The target is an interleukin from Cyprinodontoidei, possibly a single domain of it: MIQEFMTALQVIHLQLRLPRDQRAKSDLFQSTWKLCCRDSHKTQVWLCFFTLSLLTSCVSATKIDVQDLQTCLQKDLKGAIEKSNAKLYAPKTEDMTDSCQQKVLFCYMLELMMVFEEEDTEPSKTQCIFNFNRTLLPEKNCPACEIYSLENSKVFYNRLLNILQKINAM

The starting design is a 66-residue minibinder: MLSLKELIKKIQENPEYGEELKEQFDDEGKEYFNIFLDIVKSKISEEDKLEHAERIVSFMEKVLSQ

Folding the sequences together gives this model.
């Protein structure tokens, strides 16, 4: 019982500890902190504006950044995605509420990352997907990805583009 | 080694067990393991749960082996 449990944990744990890409999150925090701490006399005023700006910037960054993702998908990845024979959870534009946009995008990015690993897609072509996923802060009070309809890869791709077009239009 | 089907059943019977397992991963691993837990808790058929759980576990294995 405990031995079997520890063995499963060791296998999963080893498989997940190798990635070193958490530095981008640390670097962003460090940069933000340096701005706050450079001028002590202005710190109180800057803290008020800074906290308000951080909240606003997080929301704005989510809505603004899908242009590069859409370009990457259309230029390099359409063929690789449409070759997949997997059934993929594909939220529709009407399934995406304003408060759950990042969770919906996360569901799409997760399916894409799994497809690329399943199909051994060239890592140089898929980097935009992994990088975009790292910028997401999926909302906790949103539906789980598996409640959405399972679709073939062509429907999935088309719906993803519709999602991105809606986000670009606000 | 515990089978994936047995792991799913254990977590369904005791959700705290799933949360204890999650705490042994780093931040990235916790994110993927949360997806696995969402599949386990979902209302889809047990056959669909197993299929999608296998996909996420296989993905997790491949990320570490590369």
């Amino acid at each position: 019982m405990i031995q079997e449990f520890m063995t499963a944990l060791q296998v999963i744990h080893l498989q997940l500890r190798l990635p070193r890409d958490q530095r981008a999150k640390s670097d962003l925090f460090q940069s933000t902190w340096k701005l706050c701490c450079r001028d002590s006399h202005k710190t109180q005023v800057w803290l008020c504006f800074f906290t308000l700006s951080l909240l606003t910037s997080c929301v704005s960054a989510t809505k603004i950044d899908v242009q590069d993702l859409q370009t990457c998908l259309q230029k390099d990845l359409k063929g690789a995605i449409e070759k997949s024979n997997a059934k993929l959870y594909a939220p529709k534009t009407e399934d995406m509420t304003d408060s759950c946009q990042q969770k919906v995008l996360f569901c799409y990015m997760l399916e894409l990352m799994m497809v690329f690993e399943e199909e051994d897609t060239e890592p140089s072509k898929t980097q935009c997907i992994f990088n975009f996923n790292r910028t997401l802060l999926p909302e906790k009070n949103c539906p789980a990805c598996e409640i959405y309809s399972l679709e073939n890869s062509k429907v999935f791709y088309n719906r993803l583009l519709n999602i991105l077009q809606k986000i670009n239009a606000m | 080694m515990l089978s994936l089907k047995e792991l799913i059943k254990k977590i369904q019977e005791n959700p705290e067990y799933g949360e204890e397992l999650k705490e042994q991963f780093d931040d990235e691993g916790k994110e993927y393991f949360n997806i696995f837990l969402d599949i386990v808790k979902s209302k889809i058929s047990e056959e669909d749960k197993l299929e999608h759980a296998e996909r996420i576990v296989s993905f997790m294995e491949k990320v570490l082996s590369q």

The site mixes hydrophobic and acidic surfaces, and the binder meets it mainly through its third and fourth helices. From the third, Ile35 lies against target Phe106 and Leu110. From the fourth, His52 rests on target Tyr89 and Leu150, Ile56 and Phe59 cover target Met114, and Arg55 forms salt bridges with target Glu111 and Glu118.

All structures and outcomes here are predictions, with no affinity measurements behind them. Each mutant is made from and compared with the best design so far, called the reference.

## Glu28Tyr

The Glu28Tyr mutant ranks worse than the starting design and is dropped. Glu28, in the binder's third helix, only grazes target Gln22, and the mutant cannot be placed reliably on the target. So marginal a contact does not explain the loss.

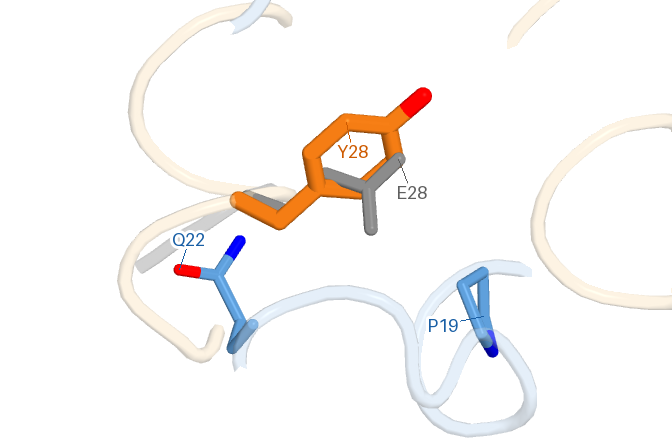
Glu28Tyr laid onto the reference pose near target Pro19 and Gln22, with the old side chain gray, the new one orange and target residues blue. These views use one predicted model apiece and draw its polar contacts as dashes; the description keeps to bonds found in a majority of the models.

## His52Arg/Glu61Lys

With His52Arg/Glu61Lys, the design ranks far better and becomes the reference. Both edits lie in the fourth helix. Arg52 keeps the histidine's contact with target Tyr89, gives up target Leu150, and forms salt bridges with target Glu111 and Glu146. Position 61 makes no lasting contact before or after. The binder also moves, bringing its Leu2 to target Ile2 and its Leu64 to target Ile12, while its Ile35 leaves target Leu110. A long, positive side chain plausibly suits the acidic patch, although this mutant cannot separate the two edits.

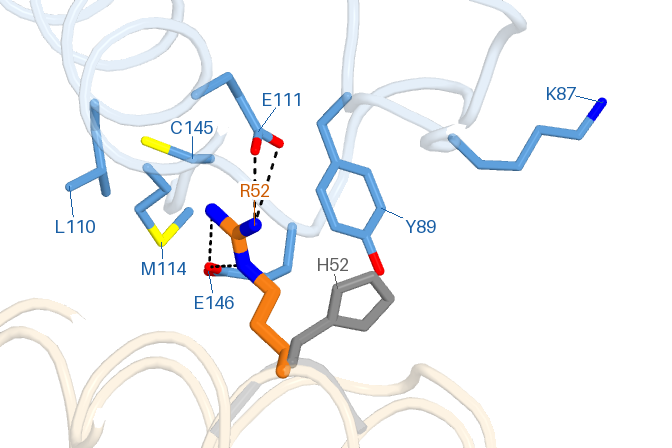
His52Arg among target Tyr89, Glu111, Met114 and Glu146.

## Lys62Asn

Lys62Asn leaves the ranking about level and is not kept. In the fourth helix, Lys62 hydrogen-bonds to the backbone of target Glu117. Asparagine still touches that residue in a shifted pose but loses the bond, which therefore seems dispensable.

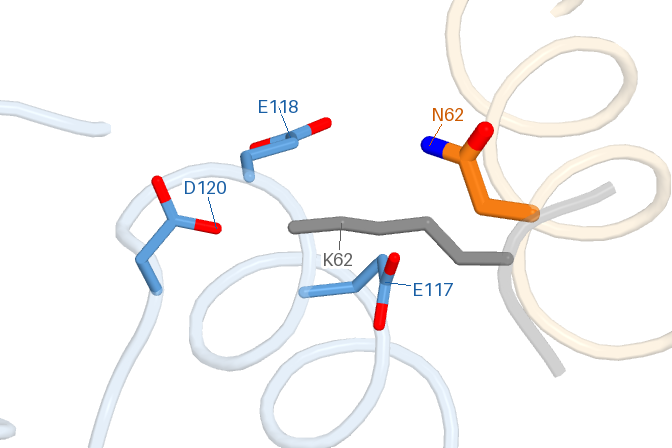
Lys62Asn beside target Glu117, Glu118 and Asp120.

## Ile39Arg

Ile39Arg ranks far worse, so the reference stands. Ile39, in the third helix, lies against target Glu146. The arginine forms salt bridges with target Glu111 and Glu146, but the binder moves, its Arg52 loses target Glu146, and its Ile56 loses target Leu110. The arginines probably compete for the same acidic partners, so the new bridges come at the expense of an existing one.

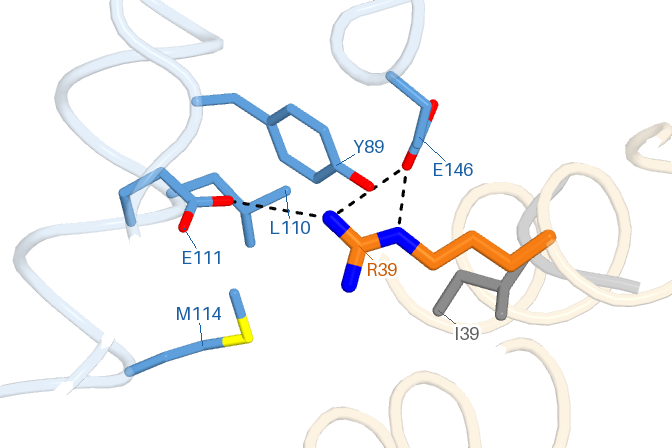
Ile39Arg with target Tyr89, Leu110, Glu111 and Glu146.

## Arg52Leu

The Arg52Leu mutant ranks far worse and is discarded. No dependable binding pose emerges. Leucine is hydrophobic but cannot replace the salt bridges to target Glu111 and Glu146, a likely reason for the decline.

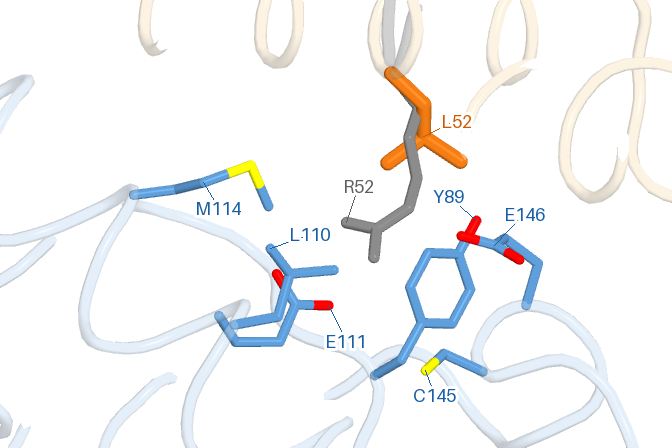
Arg52Leu laid onto the reference pose near target Tyr89, Glu111 and Glu146.

## Arg52Glu

Reversing the charge with Arg52Glu also ranks far worse, and arginine stays. The binder's placement is again uncertain. In the reference pose, a glutamate would face target Glu111 and Glu146, presumably turning attraction into repulsion.

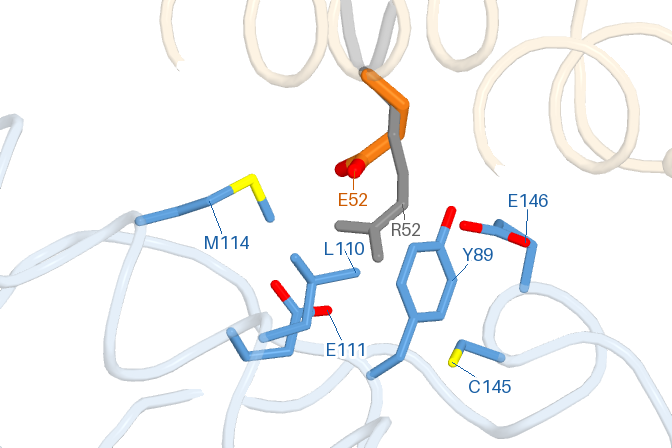
Arg52Glu overlaid on the reference pose near target Tyr89, Glu111 and Glu146.

## Asp38Lys/Arg52Lys

Together, Asp38Lys/Arg52Lys rank far worse, and neither edit is carried forward. Asp38, in the third helix, only brushes target Ala144 and Glu146, while lysine at 52 preserves the arginine's charge. The mutant has no reliable pose, and the loss cannot be assigned to either edit from this result.

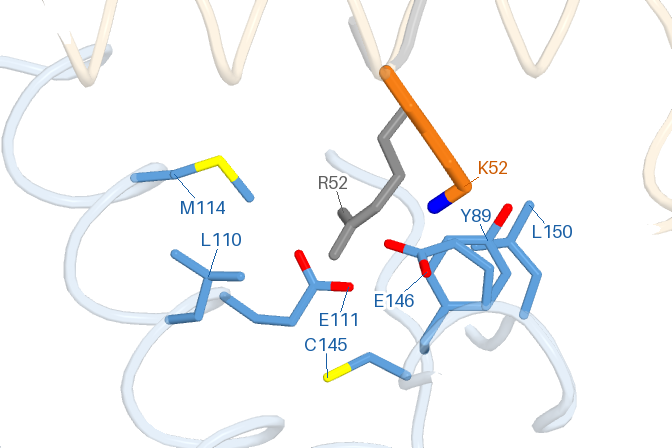
The Arg52Lys edit of the double mutant, laid onto the reference pose near target Tyr89, Glu111 and Glu146.

## Leu4Arg

Leu4Arg ranks worse and is set aside. Leu4, in the first helix, touches target Phe5, whereas arginine finds no lasting partner. As the binder resettles, its Val63 meets target Glu117 and its Ile56 leaves target Leu110. The cost may come from lost hydrophobic contact or from the added charge.

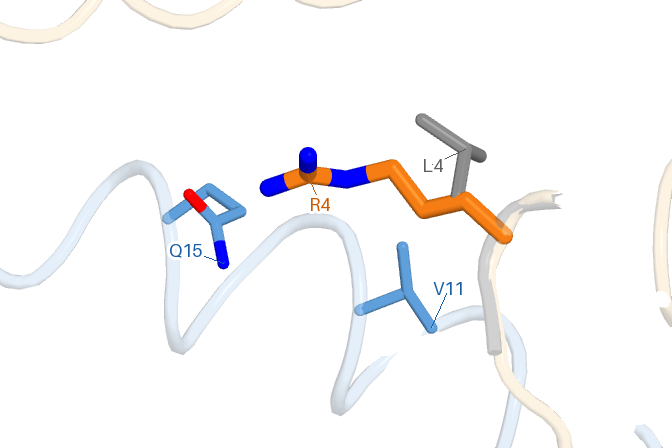
Leu4Arg near target Val11 and Gln15, with the old binder laid onto the new pose.

## Arg52Lys

On its own, Arg52Lys ranks far worse, leaving the reference unchanged. In an altered pose, lysine retains target Tyr89 and the salt bridge to target Glu111, touches target Leu150, and hydrogen-bonds to the backbone of target Lys87. It no longer engages target Glu146. Positive charge thus appears insufficient: arginine's broad guanidinium group can probably span both glutamates where lysine's compact amine cannot.

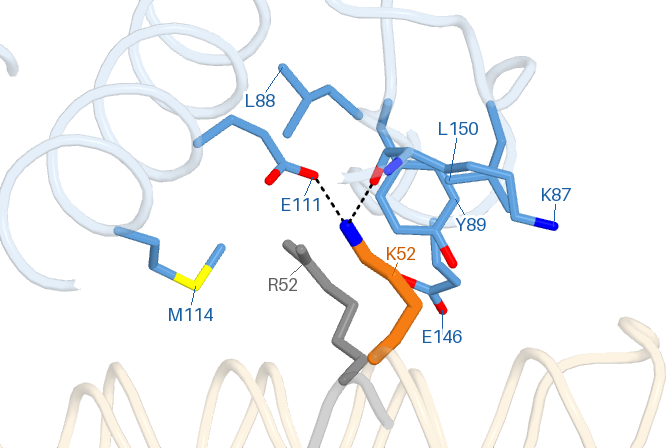
Arg52Lys among target Lys87, Tyr89, Glu111, Glu146 and Leu150.

## Ile56Leu

Ile56Leu ranks better and joins the reference. In the fourth helix, Ile56 sits against target Leu110 and Met114, while leucine only skims the methionine. Elsewhere, binder Met60 gains contact with target Leu9, and binder Leu64 with target Ala8. Local contacts do not explain the gain, which may reflect these additions or leucine's greater preference for helices.

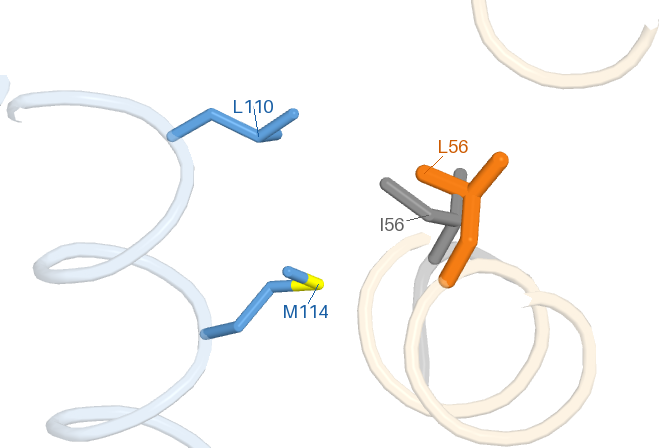
Ile56Leu beside target Leu110 and Met114.

## Ile35Ala

The Ile35Ala mutant ranks far better and is the new reference. Alanine keeps the third helix's contact with target Phe106. The binder repositions, so that its Tyr32 lies against target Leu110 and Met113 and its Leu56 settles on target Met114. Binder Phe25 and Phe33 lose target Met6 and Leu9, respectively, and binder Asp26 loses a hydrogen bond to target His13. The smaller side chain probably lets its neighbours fit the hydrophobic patch more closely, outweighing those losses.

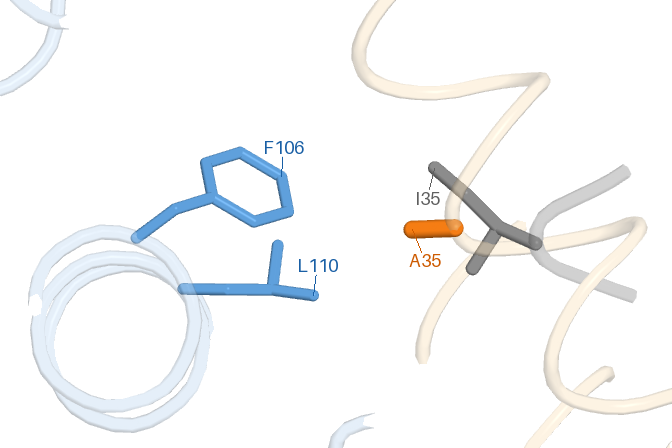
Ile35Ala beside target Phe106 and Leu110.

## Arg52Leu with Ala35 and Leu56

Repeated on this reference, Arg52Leu again ranks far worse and is rejected. Arg52 still bridges target Glu111 and Glu146, and the leucine mutant cannot be positioned with any certainty. The revised hydrophobic fit apparently does not make up for the arginine.

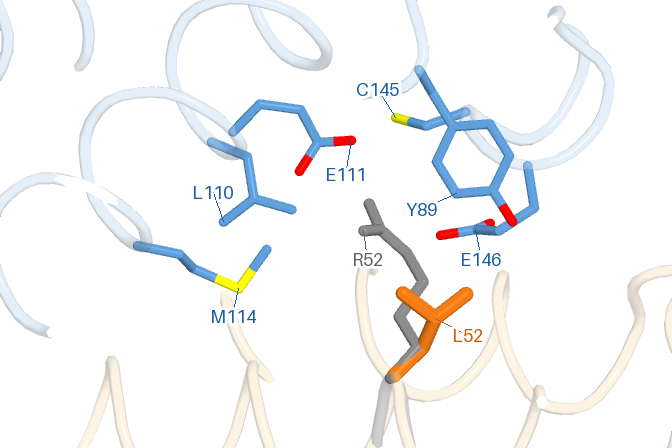
Arg52Leu laid onto the updated reference pose near target Tyr89, Glu111 and Glu146.

## Leu4Val

Leu4Val ranks about the same, and leucine is retained. By now, binder position 4 has no persistent contact with the target as either residue, which fits its tolerance of a modest hydrophobic swap.

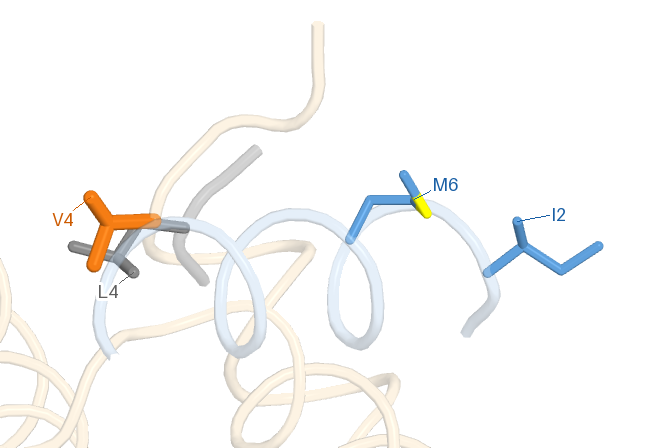
Leu4Val near target Ile2 and Met6.

## Val57Ile

The ranking is essentially unchanged by Val57Ile, which is not adopted. Val57, in the fourth helix, rests on target Phe5, whereas isoleucine lightly touches target Leu9. New contacts from binder Leu4 to target Ile2 and binder Leu64 to target His13 may offset the exchange.

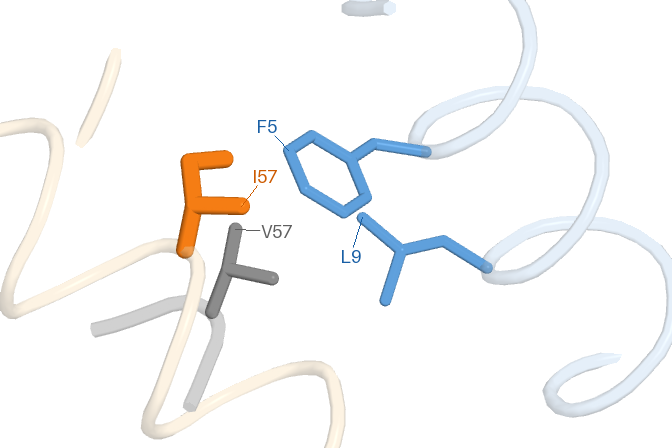
Val57Ile beside target Phe5 and Leu9.

## Ser42Asn

Ser42Asn ranks far worse, so serine remains. Ser42 lies in the loop between the third and fourth helices and makes only glancing contact with target Glu146. The mutant yields no trustworthy pose. The contacts do not account for so large a loss, though a bigger side chain might disturb the loop or crowd that glutamate.

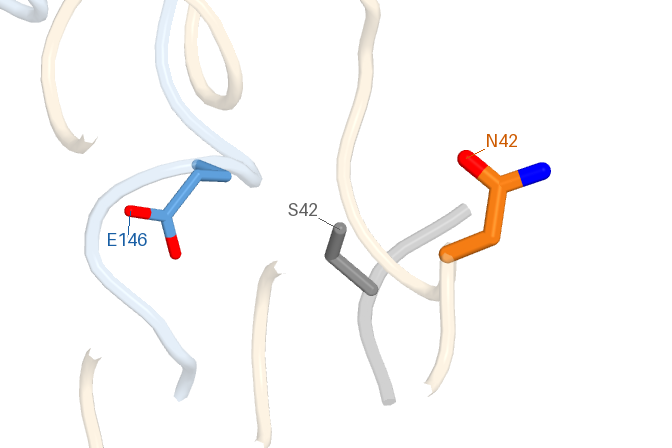
Ser42Asn laid onto the reference pose near target Glu146.

## Lys61Met

Lys61Met ranks on a par with the reference and is not kept. In the current pose, binder Lys61 forms a salt bridge with target Glu4 and leans on target Phe5. Methionine touches both without a charge, suggesting that this bridge adds little beyond the contact of a long side chain.

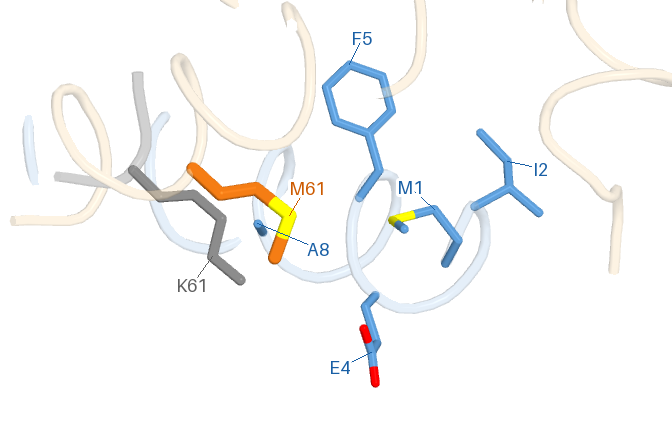
Lys61Met with target Glu4, Phe5 and Ala8.

## The resulting design

The best design carries Ile35Ala/His52Arg/Ile56Leu/Glu61Lys. It ranks far better than the start, and its interface is predicted with confidence.

Its sequence is: MLSLKELIKKIQENPEYGEELKEQFDDEGKEYFNAFLDIVKSKISEEDKLERAERLVSFMKKVLSQ

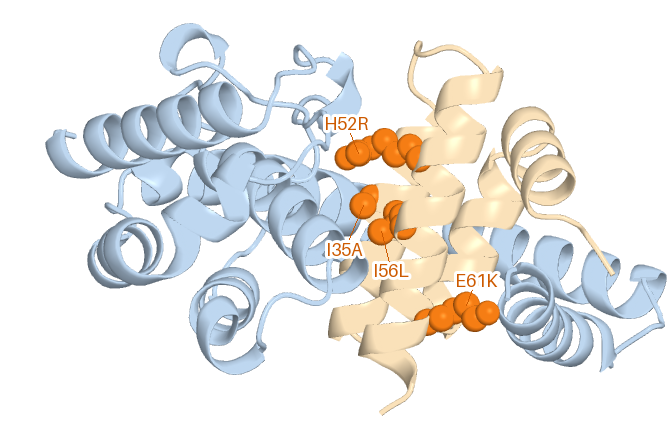
The whole final complex, with the target pale blue, the binder pale orange and the side chains that differ from the start as orange spheres.

The predictions most clearly favor arginine at binder position 52, lying on target Tyr89 and bridging target Glu111 and Glu146. They also favor a small alanine at 35, facing target Phe106, and leucine at 56, facing target Met114. Around these, binder Tyr32 and Phe59 cover the hydrophobic surface near target Met113, and binder Arg55 pairs with target Glu118, although no edit tests these three. Binder positions 57, 61 and 62 tolerate the alternatives tried.

The predictions disfavor leucine, glutamate and even lysine at binder position 52, as well as a second arginine at 39, asparagine at 42, tyrosine at 28 and arginine at 4. Overall, they favor a binder that fits the hydrophobic patch without excess bulk and leaves a well-placed arginine free to engage the neighbouring glutamates.